The target is a bacterial nucleoside 2-deoxyribosyltransferase.

Target sequence: MKIYLAGPLFSDSERAWLAGMKRQMEYISPDITVIWPYDLIPRDHPEAHDRRKIFELCRSHLDEVDVLVCVLDGPQVDDGTAWEIGYFYSKYANRLPVIGIRTDFRSAGETEHSVVNAMIECSCSKIVHSSNELLTALAHLSLA

Starting nanobody, numbered sequentially rather than by an antibody scheme: EVQLVESGGGLVQAGGSLRLSCVASGITINDEGYAWYRQPPGNERDWVATIVFETLIYADSVKGRFTVSRDNAKNTLYLQMNSLEPEDTATYYCWDREENIWGQGTLVTVSS

Computed backbone of the complex, before any changes:
Amino acid sequence: MKIYLAGPLFSDSERAWLAGMKRQMEYISPDITVIWPYDLIPRDHPEAHDRRKIFELCRSHLDEVDVLVCVLDGPQVDDGTAWEIGYFYSKYANRLPVIGIRTDFRSAGETEHSVVNAMIECSCSKIVHSSNELLTALAHLSLA
Amino acid sequence: EVQLVESGGGLVQAGGSLRLSCVASGITINDEGYAWYRQPPGNERDWVATIVFETLIYADSVKGRFTVSRDNAKNTLYLQMNSLEPEDTATYYCWDREENIWGQGTLVTVSS
Repeated sequence: MKIYLAGPLFSDSERAWLAGMKRQMEYISPDITVIWPYDLIPRDHPEAHDRRKIFELCRSHLDEVDVLVCVLDGPQVDDGTAWEIGYFYSKYANRLPVIGIRTDFRSAGETEHSVVNAMIECSCSKIVHSSNELLTALAHLSLA
Repeated sequence: EVQLVESGGGLVQAGGSLRLSCVASGITINDEGYAWYRQPPGNERDWVATIVFETLIYADSVKGRFTVSRDNAKNTLYLQMNSLEPEDTATYYCWDREENIWGQGTLVTVSS
């Protein structure tokens, strides 16, 4: 099972947390592969600064995965993550899951009744609130 | 040589209990990812349980009956199997994610 891991990559803490999450997801089963955009091009490679190449590589991998996992933490969802959700939802949400994870206790929705923006919230098949809930959901998708 | 060796399998009556052990050699059991799988006779290998850091994850068919744990001092993973049923009959394997290695398996037979 191929998983695309979408999330913000701007701070050391964001990158460290996503790297740990990728490892935990891969530890569920030998048949799980996690595509994480940060890993796709080495940081010292000339292509790491080619915005068109980065875009094309990420988009092509979104067409090849079985599950989109997206981090929804922050005062608002990361714009790159939101684009990836919209792309994947429009093409695949009728048959492939979009799993959001929000560990942030702060609300980022437009109303008192929403966790995040409605376009993002309604694009997710499921929203989980911990690493344990995420790993459990993925195990049941991969191994059931 | 890096090896995982399962033990503790055997014949048990339905409703009984067994504790399986997986002893690692050539590597040290740590806080990373390990799993138990089982292969029923004539079937493919099925996932049973995973331990990743502090997270314990179980297949629905064994949840509440089986418990996975590790003892880092003994370099050993455990699978405690309670309330055993005939459908639990299988060869049980442990798996190390980092090394991508499997044990040789231990047979569990549950009679009705």

Every structure and binding outcome here is a computed prediction, with no affinity measurement behind it.

Trial 1. What does F53M + T55V + L56V, all in CDR2, do to the starting design?

Result: A predicted loss, with no reliable placement of the nanobody. Binder Phe53 lay against target Gln24 and Thr55 against Asn132 and Leu135, while Leu56 only grazed Asn132. Losing the aromatic ring or the threonine hydroxyl could matter. The starting design remains the current lead.

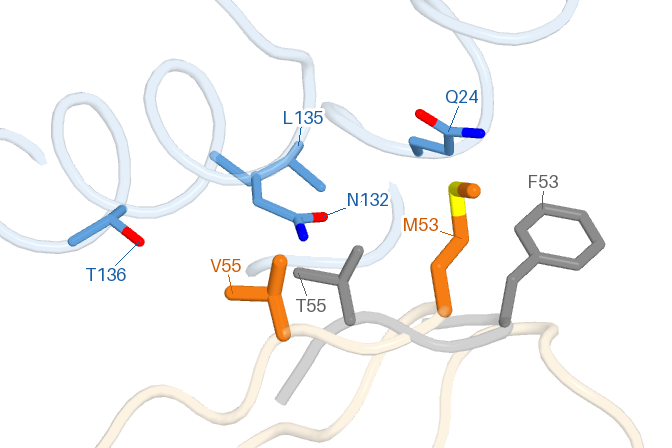
T55V and F53M near target Gln24, Asn132 and Leu135, with old side chains gray, new ones orange and target residues blue. These views use one predicted model apiece and draw its polar contacts as dashes; the text goes by what most predictions agree on, which may be fewer bonds.

Trial 2. How does the current lead respond to V52Y + I57V in CDR2?

Result: Computed binding goes down, and the pose becomes uncertain. Binder Val52 sat against target Gln24 and Tyr27, and Ile57 against Leu135 and Thr136. Tyrosine may crowd the first site, while valine may underfill the second. Neither edit is kept.

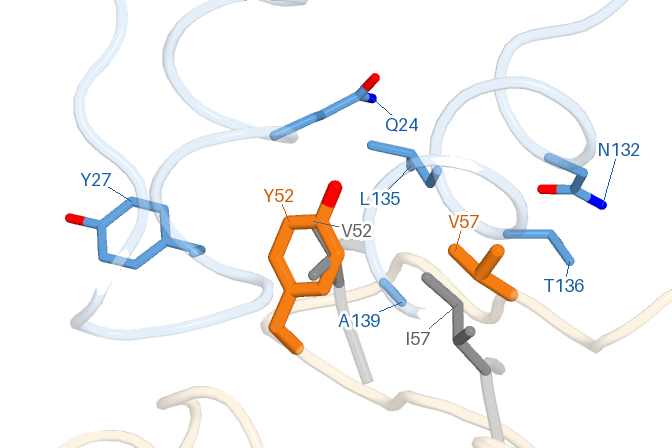
V52Y and I57V beside target Gln24, Tyr27, Leu135 and Thr136.

Trial 3. What follows from L56Y + Y58F, also in CDR2?

Result: Predicted binding is essentially unchanged, so the current lead stands. Binder position 56 goes from brushing target Asn132 to having no consistent contact, and either ring at 58 only skims target His140. Both side chains seem peripheral.

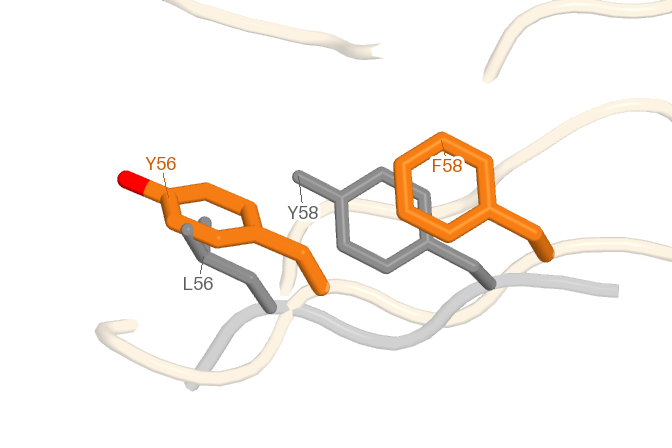
Y58F and L56Y, with no target residue near enough to draw.

Trial 4. What happens with E32D + T50Y + F53G, spanning CDR1 and CDR2?

Result: The set is predicted to weaken binding and is dropped; no dependable pose emerges. Binder Glu32 had a salt bridge to target Arg23 and a hydrogen bond to Tyr27, which the shorter aspartate may struggle to reach. Tyrosine replaces binder Thr50, which hydrogen-bonded to the backbone of target Ile28, and glycine removes the ring against target Gln24. Any of these could be responsible.

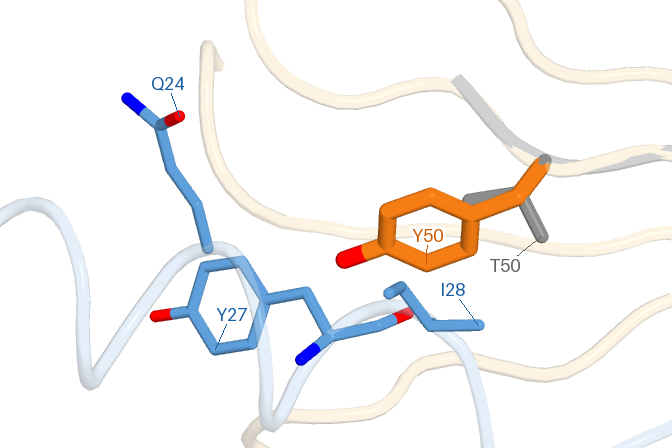
T50Y overlaid on the earlier design's pose, near target Gln24, Tyr27 and Ile28.

Trial 5. How does E32M + V52W + T55Y fare?

Result: This is a predicted loss, without a trustworthy pose. Methionine at binder position 32 has no charge to pair with target Arg23. Large rings at 52 and 55 may also be hard to fit against the target helices bearing Gln24 and Leu135. The current lead is unchanged.

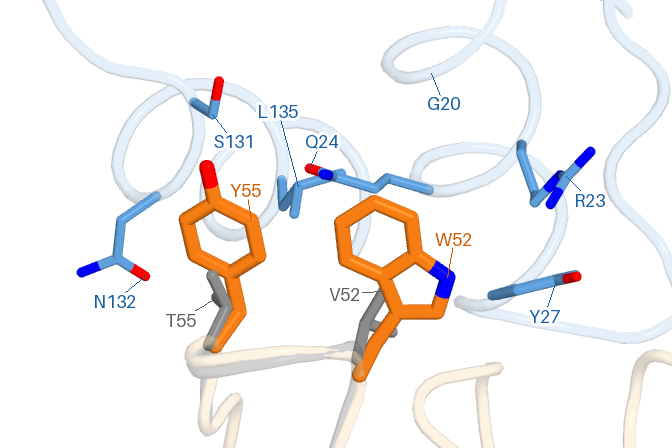
V52W and T55Y overlaid on the earlier design's pose, near target Gln24, Tyr27, Asn132 and Leu135.

Trial 6. What does L56G + R97K, in CDR2 and CDR3, do?

Result: The pair is predicted to diminish binding and leaves the docking unresolved, so it is discarded. Binder Arg97 rested against target Glu26 and Tyr27 and hydrogen-bonded to the Glu26 backbone. Lysine keeps the charge with different geometry, and glycine at 56 may loosen CDR2, but their effects cannot be separated.

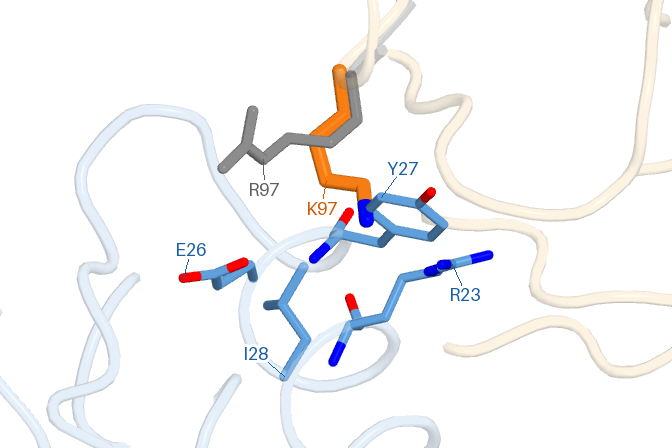
R97K overlaid on the earlier design's pose, near target Glu26 and Tyr27.

Trial 7. What comes of E54D + R97G, in the same two loops?

Result: A large predicted gain makes this the current lead. Binder position 54 has no stable contact before or after. Gly97 gives up the hydrogen bond to target Glu26 and only grazes Tyr27. However, binder Trp95 now also meets target Tyr27 and Ile28, and framework Trp47 reaches target His140. Removing the long arginine may let these rings settle closer, though Asp54 could contribute indirectly.

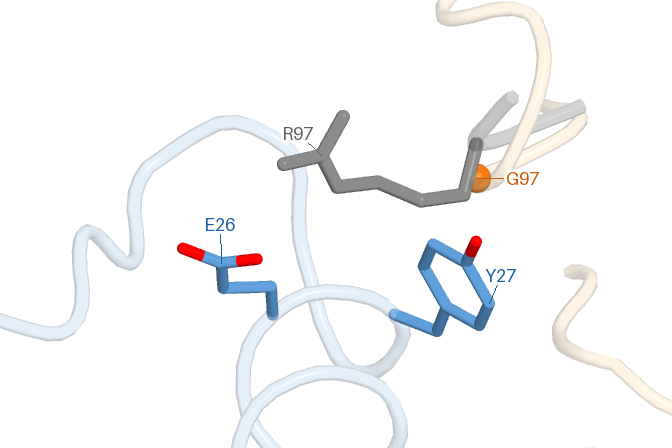
R97G beside target Glu26 and Tyr27.

Trial 8. How does G33W + V52Y + I57Q compare with the current lead?

Result: Computed binding goes down sharply, with no credible pose. Binder Gly33 and Val52 both border target Tyr27, where added rings may clash. Glutamine puts a polar amide where binder Ile57 covered the largely nonpolar patch of target Leu135, Thr136 and Ala139. The edits are dropped.

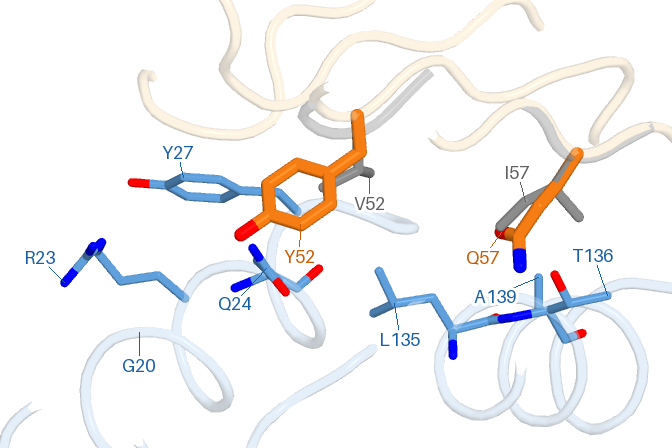
I57Q and V52Y overlaid on the earlier design's pose, near target Gln24, Tyr27, Leu135 and Ala139.

Trial 9. What is the effect of T50G + T55Y + G97A?

Result: The set is predicted to weaken binding greatly and is not kept. Binder Gly50 loses threonine's packing and backbone hydrogen bond with target Ile28. Tyr55 adds target Ser131 to its neighbors, and Ala97 leans on target Tyr27. Elsewhere, binder Phe53 gains target Tyr27 and the Leu56 backbone bonds to target Asn132, but binder Trp47, Ile57 and Glu98 lose touch with target His140, Ala139 and Tyr27, respectively. The interface seems to shift, and the new contacts evidently do not compensate.

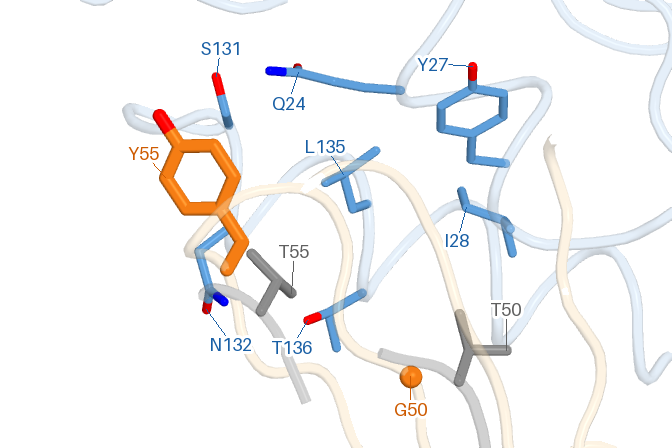
T55Y and T50G near target Ile28, Ser131, Asn132 and Leu135.

Trial 10. Where does G33S + T50L + I57E leave predicted binding?

Result: It is a large predicted loss, and the pose is unreliable. Leucine at binder position 50 has no hydroxyl for the target Ile28 backbone, and serine adds bulk beside target Tyr27. Glutamate at 57 would bring a charge against target Leu135 and Ala139, probably at a cost in lost hydration. The current lead stays.

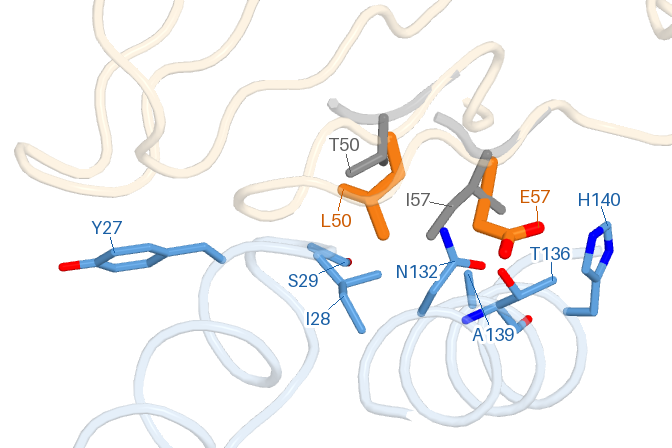
I57E and T50L overlaid on the earlier design's pose, near target Ile28, Thr136 and Ala139.

Trial 11. What does the double tyrosine edit T55Y + I57Y do?

Result: Computed binding goes down steeply, no convincing pose remains, and the pair is set aside. Binder Thr55 and Ile57 both lay along the target helix running from Asn132 to Ala139. Tyr55 found room in trial 9, albeit in a design with much weaker predicted binding, so the ring at 57, or the two together, may be what fails to fit.

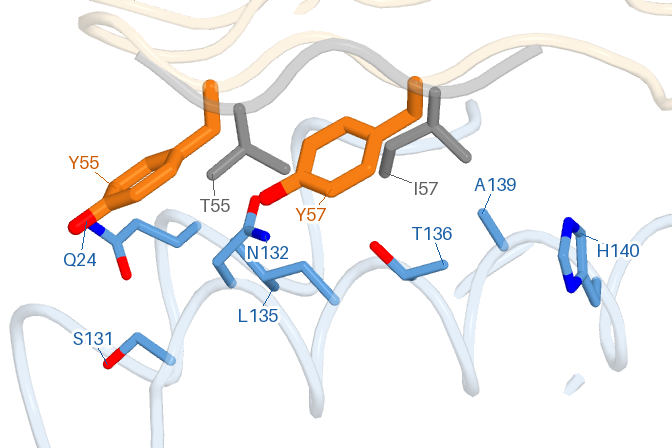
I57Y and T55Y near target Asn132, Leu135, Thr136 and Ala139.

Trial 12. How does Y58E + G97A + E98V, in CDR2 and CDR3, fare?

Result: The set is predicted to boost binding and becomes the current lead. Binder Ala97 makes fuller contact with target Tyr27 than glycine did, and Val98 replaces a charged side chain against that ring. A more nonpolar surface plausibly suits it, although Ala97 was also part of trial 9's predicted loss. Binder Glu58, like the tyrosine before it, only skims target His140.

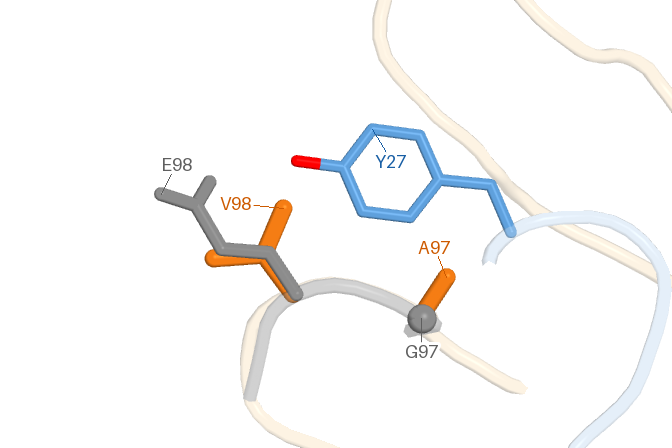
E98V and G97A beside target Tyr27.

Trial 13. What happens with V52A + L56Y + A97G?

Result: A predicted gain, and all three edits pass into the current lead. Binder Ala52 gives up valine's contacts with target Ile28 and Leu135, keeps Gln24 and Tyr27, and adds a backbone hydrogen bond to Gln24. Binder Tyr56 bonds to target Asn132 through the backbone, and Gly97 eases away from target Tyr27.

Elsewhere, binder Glu32 regains its salt bridge to target Arg23, Tyr37 bonds to the target Ile28 backbone, and Phe53 reaches target Gly20. Binder Thr50 and Thr55 lose hydrogen bonds to target Ile28 and Asn132, and Ile57 leaves target Ala139. The smaller residue at 52 may let CDR2 seat differently, though no variant isolates it.

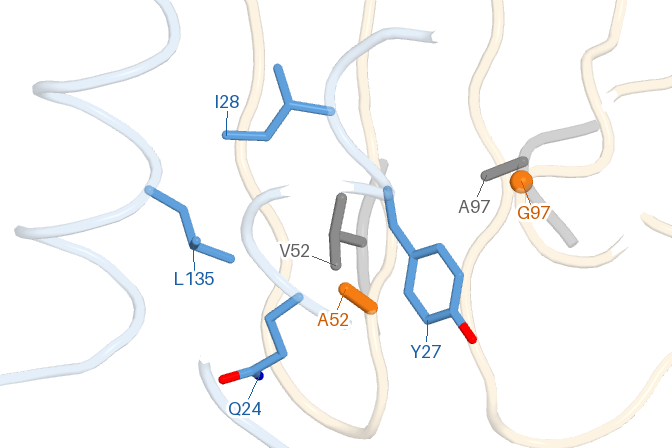
V52A and A97G near target Gln24, Tyr27, Ile28 and Leu135.

Trial 14. What does N30D + V98E, in CDR1 and CDR3, do?

Result: Computed binding holds about level, and the current lead is retained. Binder position 30 has no lasting target contact either way, and Glu98 lies against target Tyr27 as valine did. This weakens the case that Val98 drove trial 12's predicted gain.

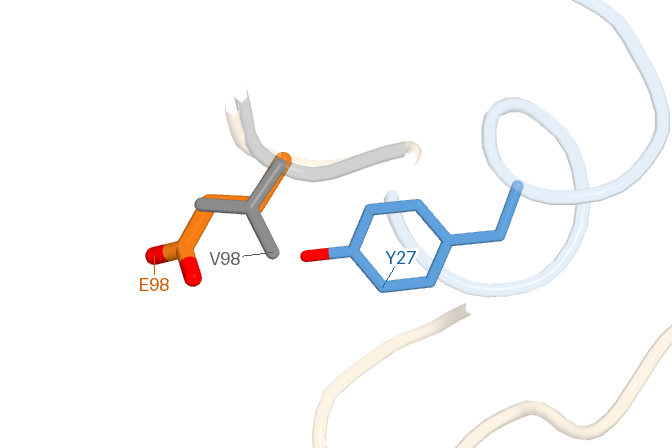
V98E beside target Tyr27.

Trial 15. How does A52V + D54E + V98E, which restores three starting residues, compare?

Result: It is predicted to diminish binding substantially and is not adopted. Binder Val52 recovers target Ile28 and Leu135 but loses the backbone bond to Gln24. Binder Thr50 and Trp95 regain contacts with target Ile28, and Ile57 with target Ala139. Meanwhile, binder Glu32 and Tyr37 lose hydrogen bonds to target Tyr27 and Ile28, and Phe53 leaves target Gly20.

Glu98, still against target Tyr27, seemed tolerated in trial 14, and position 54 stays out of contact. That makes Val52 the likeliest cause, though an indirect effect of Glu54 remains possible.

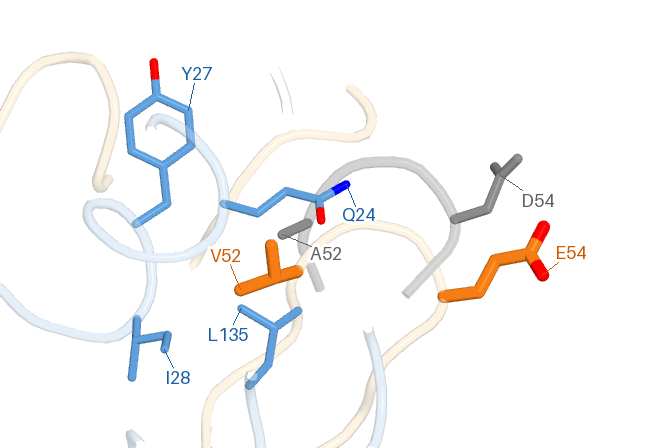
A52V and D54E, shown with target Gln24, Tyr27, Ile28 and Leu135.

Trial 16. What follows from E32S + G33M + I57L?

Result: A large predicted loss, with the pose left in doubt, so the edits are dropped. Serine at binder position 32 cannot form the salt bridge to target Arg23, and methionine at 33 may crowd target Tyr27. Leucine keeps position 57 nonpolar, but its different branching may fit less well among target Ile28, Asn132, Leu135 and Thr136.

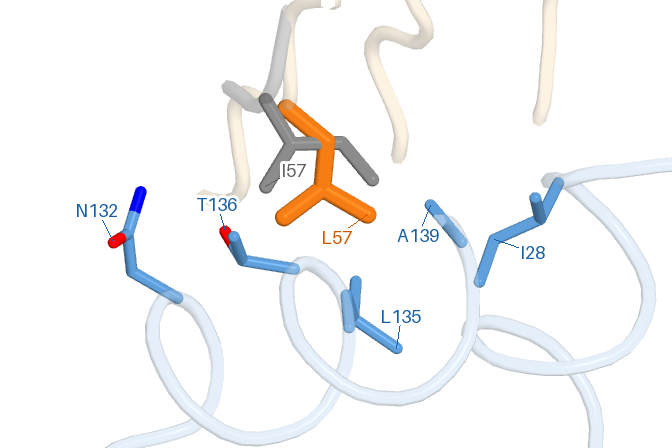
I57L overlaid on the earlier design's pose, near target Ile28, Asn132, Leu135 and Thr136.

The best design overall comes from trial 13 and carries V52A + E54D + L56Y + Y58E + R97G + E98V. Its interface is confidently modelled, and its predicted binding is far stronger than the starting design's.

Final sequence: EVQLVESGGGLVQAGGSLRLSCVASGITINDEGYAWYRQPPGNERDWVATIAFDTYIEADSVKGRFTVSRDNAKNTLYLQMNSLEPEDTATYYCWDGVENIWGQGTLVTVSS

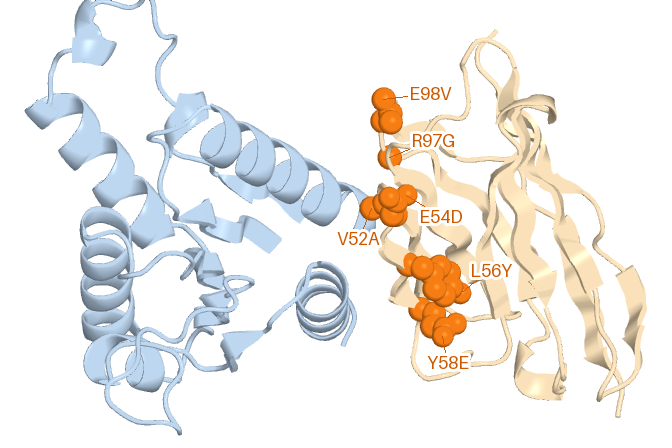
The whole final complex, with the target pale blue, the binder pale orange and side chains that differ from the start as orange spheres.

The predictions favor a binder that spans two target helices, Gly20 to Ile28 and Ser131 to Leu143, with Tyr27 as a focal point. On the first helix, they favor binder Glu32 for its reach to target Arg23 and Tyr27, an aromatic Phe53 over target Gly20, Arg23 and Gln24, and compact Thr50 and Ala52 beside target Tyr27. Binder position 97 does best as glycine or alanine, perhaps leaving room for Trp95 against target Tyr27, Ser29 and Pro30.

On the second helix, they favor nonpolar binder Ile57 against target Leu135 and Thr136, with Thr55 alongside, its hydroxyl bonding across to target Gln24. The framework contributes too: binder Trp47 covers target Ala139 and Leu143, Tyr37 bonds to the target Ile28 backbone, and Trp102 meets target Pro30. Binder positions 30, 56, 58 and 98 appear more tolerant.

The predictions argue against large rings at binder positions 50, 52, 55 and 57, any side chain at 33, a long basic residue at 97, and replacing Glu32, Phe53 or Ile57. Because every trial combined edits, these preferences are inferences rather than isolated effects.